The binder covers a mostly helical surface of Protein S100, where a patch of methionine, leucine and phenylalanine side chains is bordered by charged residues and a short loop.

Target sequence: TITDPGSESRASDSSYNSLADCTEAKVSSPTETERCIESLIAVFQKHAGRDGNNSKLSKAEFLIFMNTELGAFTKNQKDPGVLDRMMKKLDLNSDGQLDFQEFLNLIGGLAIACHESFVKSASSQK

Starting nanobody: ELQLVESGGGLVQAGGSLTVSCAASGFFDLFDSLGWSRQAPGKERELVAWIDFLGIPRYEDTVKGRFTISRDNAKNTLYLQMNSLKPEDTAMYYCAVYEYLLGYREYWGQGTQVTVSG

Backbone model:
Amino acid sequence: TITDPGSESRASDSSYNSLADCTEAKVSSPTETERCIESLIAVFQKHAGRDGNNSKLSKAEFLIFMNTELGAFTKNQKDPGVLDRMMKKLDLNSDGQLDFQEFLNLIGGLAIACHESFVKSASSQK
Amino acid sequence: ELQLVESGGGLVQAGGSLTVSCAASGFFDLFDSLGWSRQAPGKERELVAWIDFLGIPRYEDTVKGRFTISRDNAKNTLYLQMNSLKPEDTAMYYCAVYEYLLGYREYWGQGTQVTVSG
């Protein structure tokens, strides 16, 4: 296994299993940004593939994702068709499913919305 | 392509009330922010009231307590109820929608004039 639990003398192929060894191309201590990317991949993988295709989110998987992972952002919505329309916008190739790129478009849109709300709130606090 | 049309502006005496409306040609999306800005002659446009991407109403300090923003999703319409109007509230009032989902975009109406006399 690449994640060596032992703190043995350095395995030649796994120098990053020690935090003190930076001679390998692999990153053994991911940066905050790298952790964010890994977490997004993990969340996508957690939800994708329940319907047999682990590279895409089906409509059902998307709805579960939105209501469980982003429930705080959906709870004030009183428009019953909004998630269906959102999925149609995100589904750029119209195959009824969302690939990882389309999933990241959602994340990016939400990040922009959160950031703009933060900036507006900070400006009005003067 | 979303189109916005404001209405309901007019002349009102100081201390009075007025409601302006903004009809949208399509649905508002999840995470959209919806707002009202105003521009007085010779001044920059300023955001005075908005519904943030979580659906929470927000207000600039000088209108807080006097203005109320609301929306009717069935009619795709945004409202600004303005109470206790002051001459300083005189401006062209613009509706705006801020979309984030597939890139940042702003949609603006043509505006409706509100004039507060006295």

Numbering is sequential along each chain, not an antibody scheme. Every structure here is predicted, and every binding outcome is inferred from those models rather than measured.

## Trial 1: Position 30

The first swap is leucine 30 to asparagine in the binder's CDR1, where the leucine rests against target Gln77, Val82 and Met86. Against the starting design, our baseline, it likely loses on predicted binding by a wide margin. The variant has no reliable pose, probably because a polar amide is a poor partner for valine and methionine.

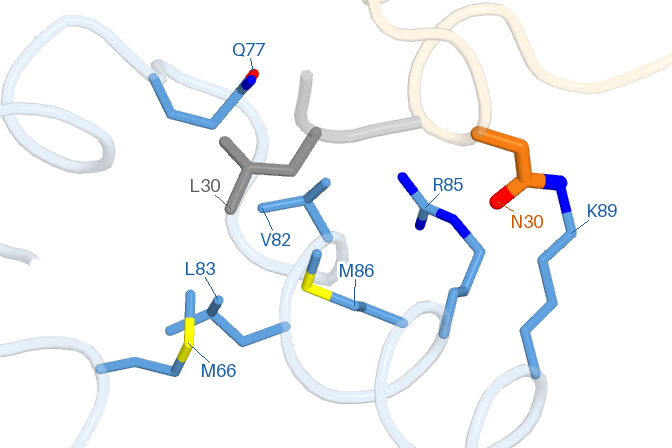
Leucine 30 to asparagine, laid onto the earlier pose, with the old side chain gray, the new one orange and target residues, including Gln77, Val82 and Met86, blue. Here and below, any dashes link polar atoms that lie close in one sampled model; the discussion ignores those that don't recur across predictions.

## Trial 2: Positions 29 and 102

This trial pairs aspartate 29 to glutamate in CDR1 with leucine 102 to tyrosine in CDR3. The aspartate forms a salt bridge with target Lys89, and the leucine touches Lys89 and Asn105. Together the swaps produce tighter predicted binding and become the baseline.

Glu29 now bridges to target Arg85, while Tyr102 keeps the Asn105 contact and hydrogen bonds to the Lys89 backbone. Either the longer acid or the new hydroxyl could be responsible.

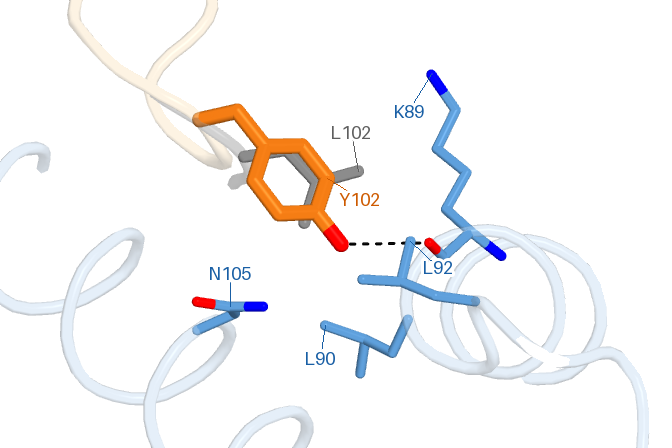
Leucine 102 to tyrosine, with target Lys89, Leu90, Leu92 and Asn105.

## Trial 3: Positions 103 and 104

Next come glycine 103 to glutamate and tyrosine 104 to tryptophan, both in CDR3. The glycine grazes target Ile112, and the tyrosine lies against Glu116. The pair leaves the modelled hold far looser than the baseline's, with no dependable placement. Added bulk, or an acid near target Glu116, may be at fault.

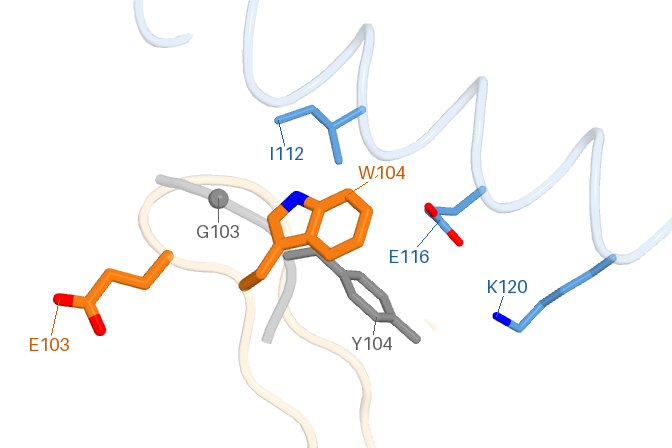
Glycine 103 to glutamate and tyrosine 104 to tryptophan, with target Ile112, Glu116 and Lys120.

## Trial 4: Positions 102 and 104

Tyrosine 102 to alanine removes the ring beside target Lys89 and Asn105, and tyrosine 104 to arginine replaces the one on Glu116. The prediction suggests poorer binding than the baseline. Arg104 gains a salt bridge to Glu116, but Ala102 makes no lasting contact, and binder Leu101 lets go of target Lys89 and Leu90. Those losses plausibly outweigh the new charge pair.

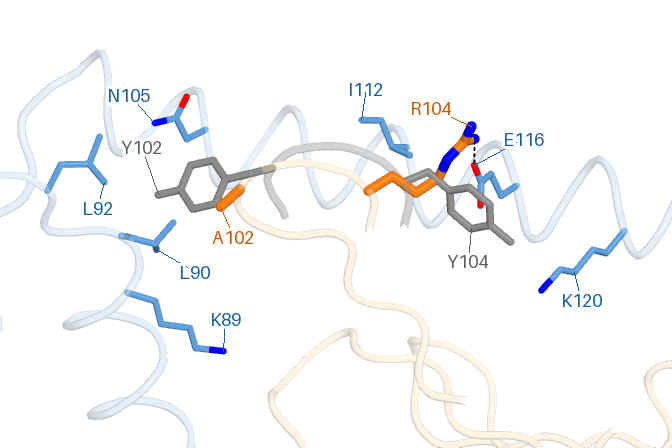
Tyrosine 102 to alanine and tyrosine 104 to arginine, with target Lys89, Asn105 and Glu116.

## Trial 5: Positions 34 and 104

Tyrosine 104 to arginine, beside target Glu116, now comes with leucine 34 to phenylalanine, at a CDR1 position with no regular target contact. Against the baseline, this pair likely loses on computed binding. Arg104 again bridges to Glu116, and Phe34 stays off the target. Binder Leu30 loses target Val82 and binder Leu101 loses Met86, so the larger ring may disturb the loops indirectly.

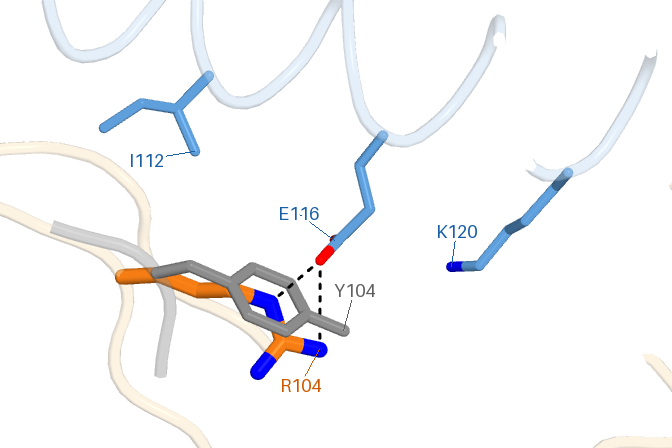
Tyrosine 104 to arginine, with target Ile112, Glu116 and Lys120.

## Trial 6: Positions 58 and 104

Here tyrosine 104 to arginine accompanies arginine 58 to threonine in CDR2. The tyrosine touches target Glu116, while Arg58 has no consistent partner. The combination produces tighter predicted binding, and both swaps enter the baseline.

Thr58 meets target Lys120, and binder Trp50 gains contact with Glu116. In this model Arg104 sits near Lys120, a like charge. Removing a long cation at position 58 may ease the approach to that lysine, though neither swap is tested alone.

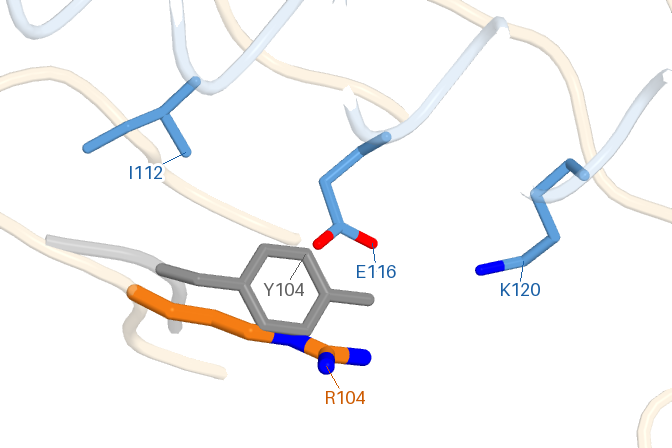
Tyrosine 104 to arginine, shown near target Ile112, Glu116 and Lys120.

## Trial 7: Position 33

Serine 33 to aspartate changes a CDR1 residue with no stable target contact. It leaves the modelled hold about as it was, so the baseline keeps serine. Asp33 only brushes target Glu116, and binder Trp50 loses contact with Glu116 and Ser117 at no evident cost.

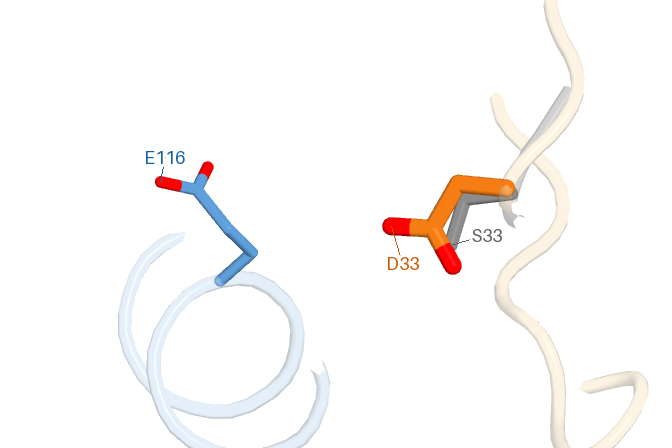
Serine 33 to aspartate, with target Glu116.

## Trial 8: Position 100

Tyrosine 100 to leucine replaces a CDR3 ring lying across target Ile112, Ala113 and Glu116. The computation suggests much poorer binding than the baseline and gives no trustworthy pose. Leucine probably cannot cover this stretch of helix as the longer, flat tyrosine does.

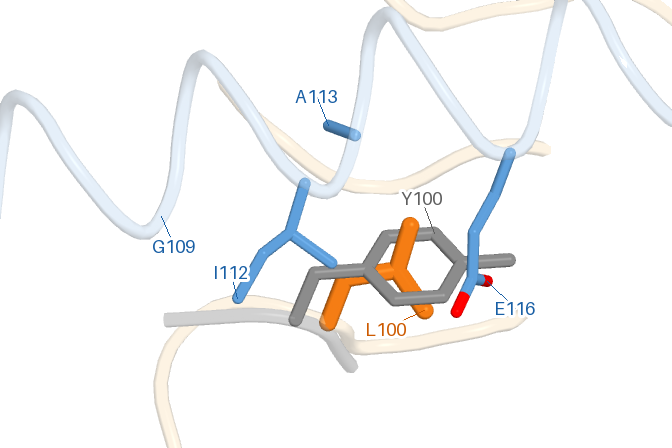
Tyrosine 100 to leucine, with target Gly109, Ile112, Ala113 and Glu116.

## Trial 9: Positions 28 and 30

Phenylalanine 28 to valine is combined with leucine 30 to asparagine. The phenylalanine skims target Asp79 and Arg85, and the leucine contacts Gln77, Val82 and Met86. Against the baseline, the pair likely loses on predicted binding. Val28 makes no lasting contact, and Asn30 hydrogen bonds to the Gln77 backbone, which seems a poor trade for leucine's nonpolar packing.

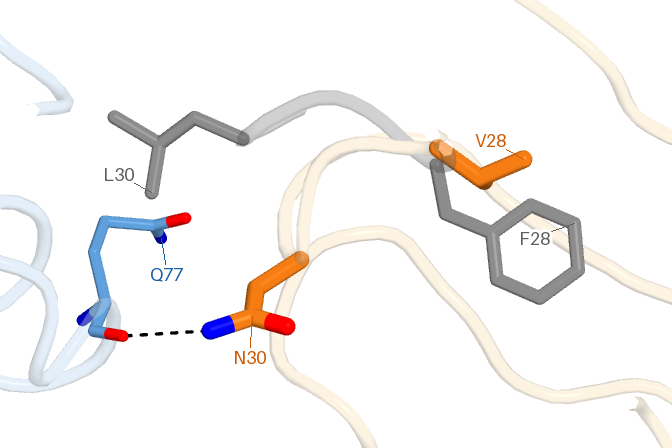
Phenylalanine 28 to valine and leucine 30 to asparagine, with target Gln77 and the old binder laid onto the new pose.

## Trial 10: Positions 29 and 102

The swaps are glutamate 29 to tryptophan and tyrosine 102 to glutamate. In the baseline, Glu29 bridges to target Arg85 and Lys89, and Tyr102 engages the Lys89 backbone and Asn105. The result is far looser predicted binding, with no convincing pose. Losing the salt bridges, the ring or both could explain it.

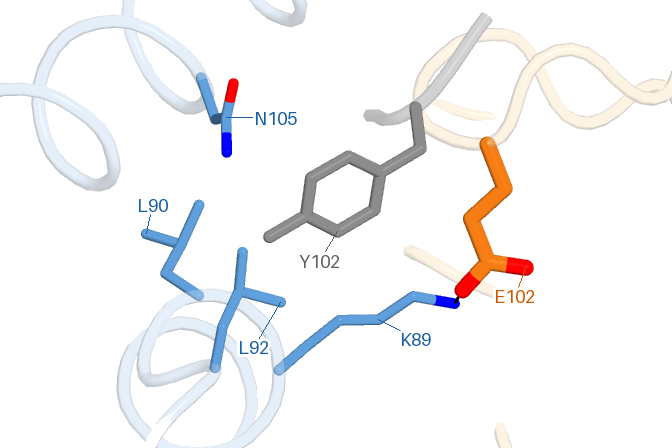
Tyrosine 102 to glutamate, with target Lys89, Leu90, Leu92 and Asn105.

## Trial 11: Position 31

Phenylalanine 31 to methionine alters the CDR1 residue seated among target Met86, Leu106, Gly109 and Leu110. It leaves the modelled hold tighter and joins the baseline.

Met31 keeps those contacts except Leu106. Nearby, binder Leu30 exchanges target Val82 for Leu83, and both Leu30 and the binder's framework Asn73 gain hydrogen bonds to target Gln77. A flexible nonpolar chain may let the loop settle better than a rigid ring does.

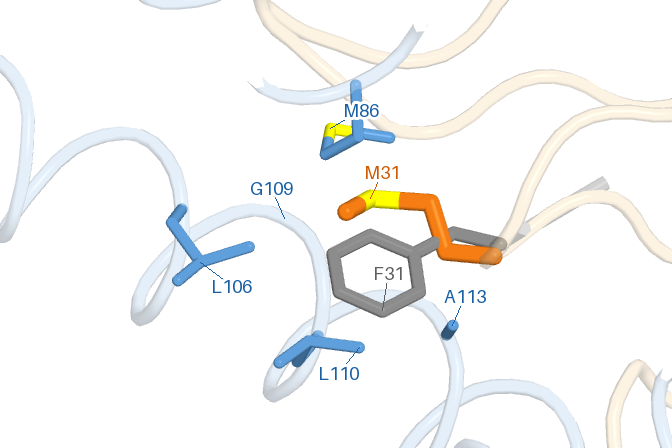
Phenylalanine 31 to methionine, with target Met86, Leu106, Gly109 and Leu110.

## Trial 12: Positions 27 and 102

Phenylalanine 27 to tyrosine modifies a CDR1 ring against target Arg85, and tyrosine 102 to aspartate replaces the partner of Lys89 and Asn105. The prediction suggests far poorer binding than the baseline. Tyr27 still touches Arg85, whereas Asp102 has no stable contact, making position 102 the likelier cause.

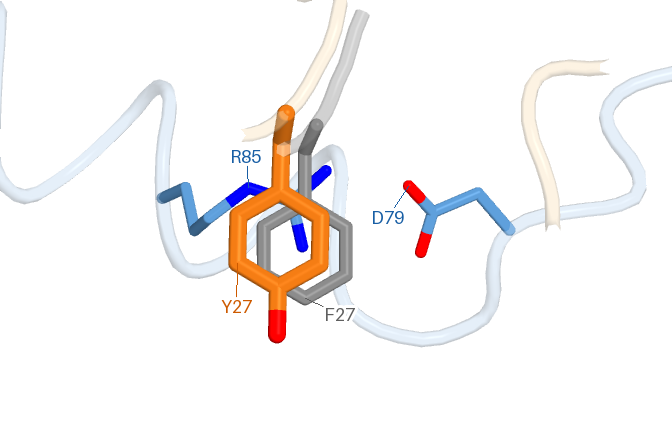
Phenylalanine 27 to tyrosine, with target Asp79 and Arg85.

## Trial 13: Position 50

Tryptophan 50 to leucine shrinks a CDR2 residue spanning target Glu116, Ser117 and Lys120. Against the baseline, it likely loses heavily on computed binding. Leu50 reaches only Lys120, and binder Thr58 loses that lysine. Since Trp50 shed its Glu116 and Ser117 contacts harmlessly in trial 7, its bulk may also matter for supporting its neighbours.

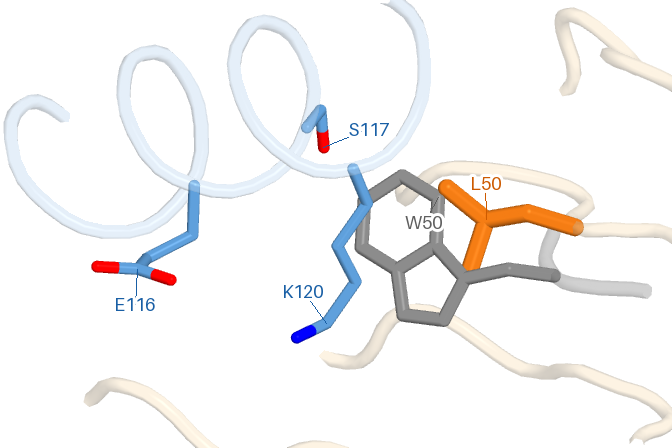
Tryptophan 50 to leucine, with target Glu116, Ser117 and Lys120.

## Trial 14: Positions 58 and 102

Threonine 58 to serine trims the residue on target Lys120, and tyrosine 102 to glycine removes the side chain at Lys89 and Asn105. Compared with the baseline, they produce much looser predicted binding. Ser58 retains Lys120, but Gly102 loses the hydrogen bond and hardly reaches Asn105, again pointing toward the missing tyrosine.

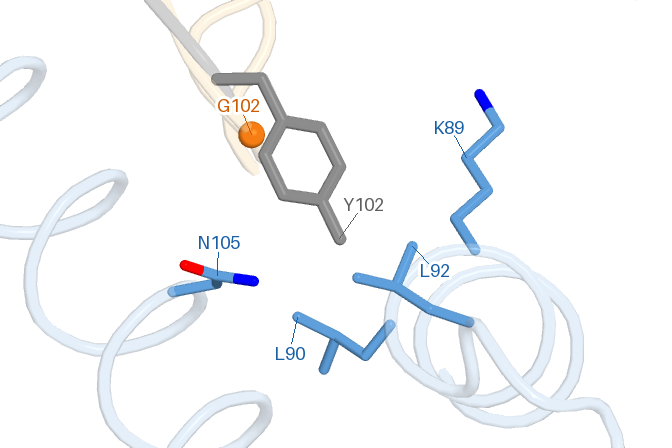
Tyrosine 102 to glycine, with target Lys89, Leu90, Leu92 and Asn105.

## Trial 15: Positions 52 and 58

Aspartate 52 to leucine and threonine 58 to asparagine both fall in CDR2. The aspartate hydrogen bonds to target Ser117, and the threonine touches Lys120. They leave the expected hold far looser than the baseline's, and the binder cannot be placed reliably. Leucine's side chain cannot make that hydrogen bond, though the asparagine may also contribute.

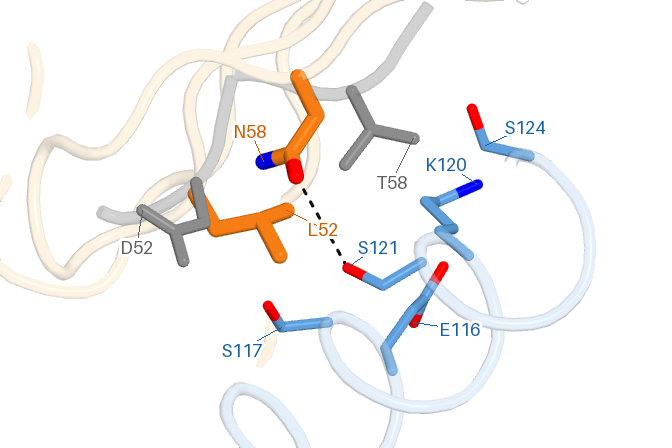
Aspartate 52 to leucine and threonine 58 to asparagine, with target Glu116, Ser117 and Lys120.

## Trial 16: Positions 29 and 101

Glutamate 29 to aspartate shortens the acid paired with target Arg85, and leucine 101 to tryptophan enlarges the CDR3 residue against Lys89 and Leu90. Modelling suggests much poorer binding than the baseline. Asp29 bridges to Lys89 instead, Trp101 keeps the leucine's partners, and binder Leu30 loses target Leu83 and its hydrogen bond to Gln77. The indole may crowd the site, but the contacts do not settle the cause.

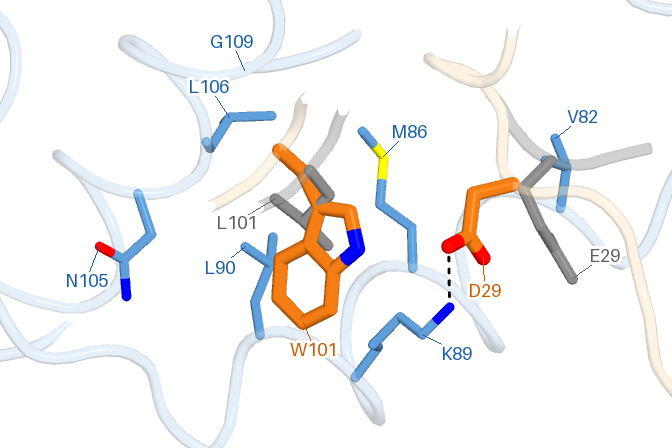
Glutamate 29 to aspartate and leucine 101 to tryptophan, with target Met86, Lys89 and Leu90.

## What the predictions favor

The best design is the one from trial 11, predicted to bind far better than the start. It carries Glu29, Met31, Thr58, Tyr102 and Arg104.

Final sequence: ELQLVESGGGLVQAGGSLTVSCAASGFFELMDSLGWSRQAPGKERELVAWIDFLGIPTYEDTVKGRFTISRDNAKNTLYLQMNSLKPEDTAMYYCAVYEYLYGRREYWGQGTQVTVSG

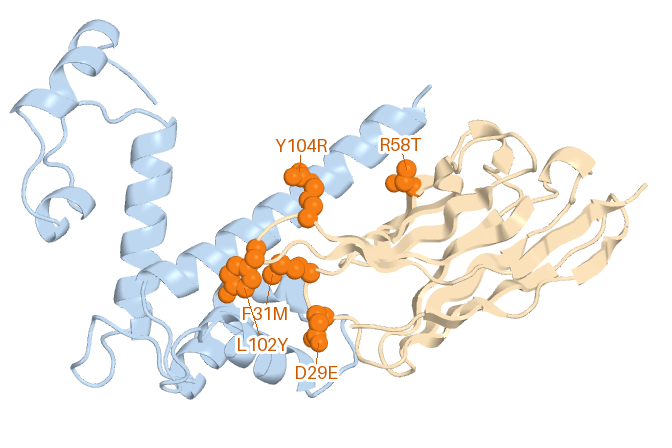
The final complex, with the target pale blue, the binder pale orange and side chains that differ from the start as orange spheres.

The predictions favor a nonpolar centre, with binder Leu30 and a flexible Met31 around target Met86, and binder Leu101 against target Lys89 and Leu90. Binder Phe53 and Leu54 cover target Phe73, although neither is varied here. Large aromatics are favored at binder positions 50 and 100, along the target helix bearing Glu116. Tyrosine is favored at 102, where it bonds to the target's Lys89 backbone, though that evidence comes entirely from paired swaps.

Around this centre, the best model pairs binder Glu29 with target Arg85, Asp52 with target Ser117, Thr58 with target Lys120 and Arg104 with target Glu116. None of these is tested singly, and a new salt bridge does not guarantee a better design. The predictions argue against asparagine at binder position 30 and against smaller replacements for the rings at 50, 100 and 102. More tentatively, they disfavor added bulk at 34, 101 or 103.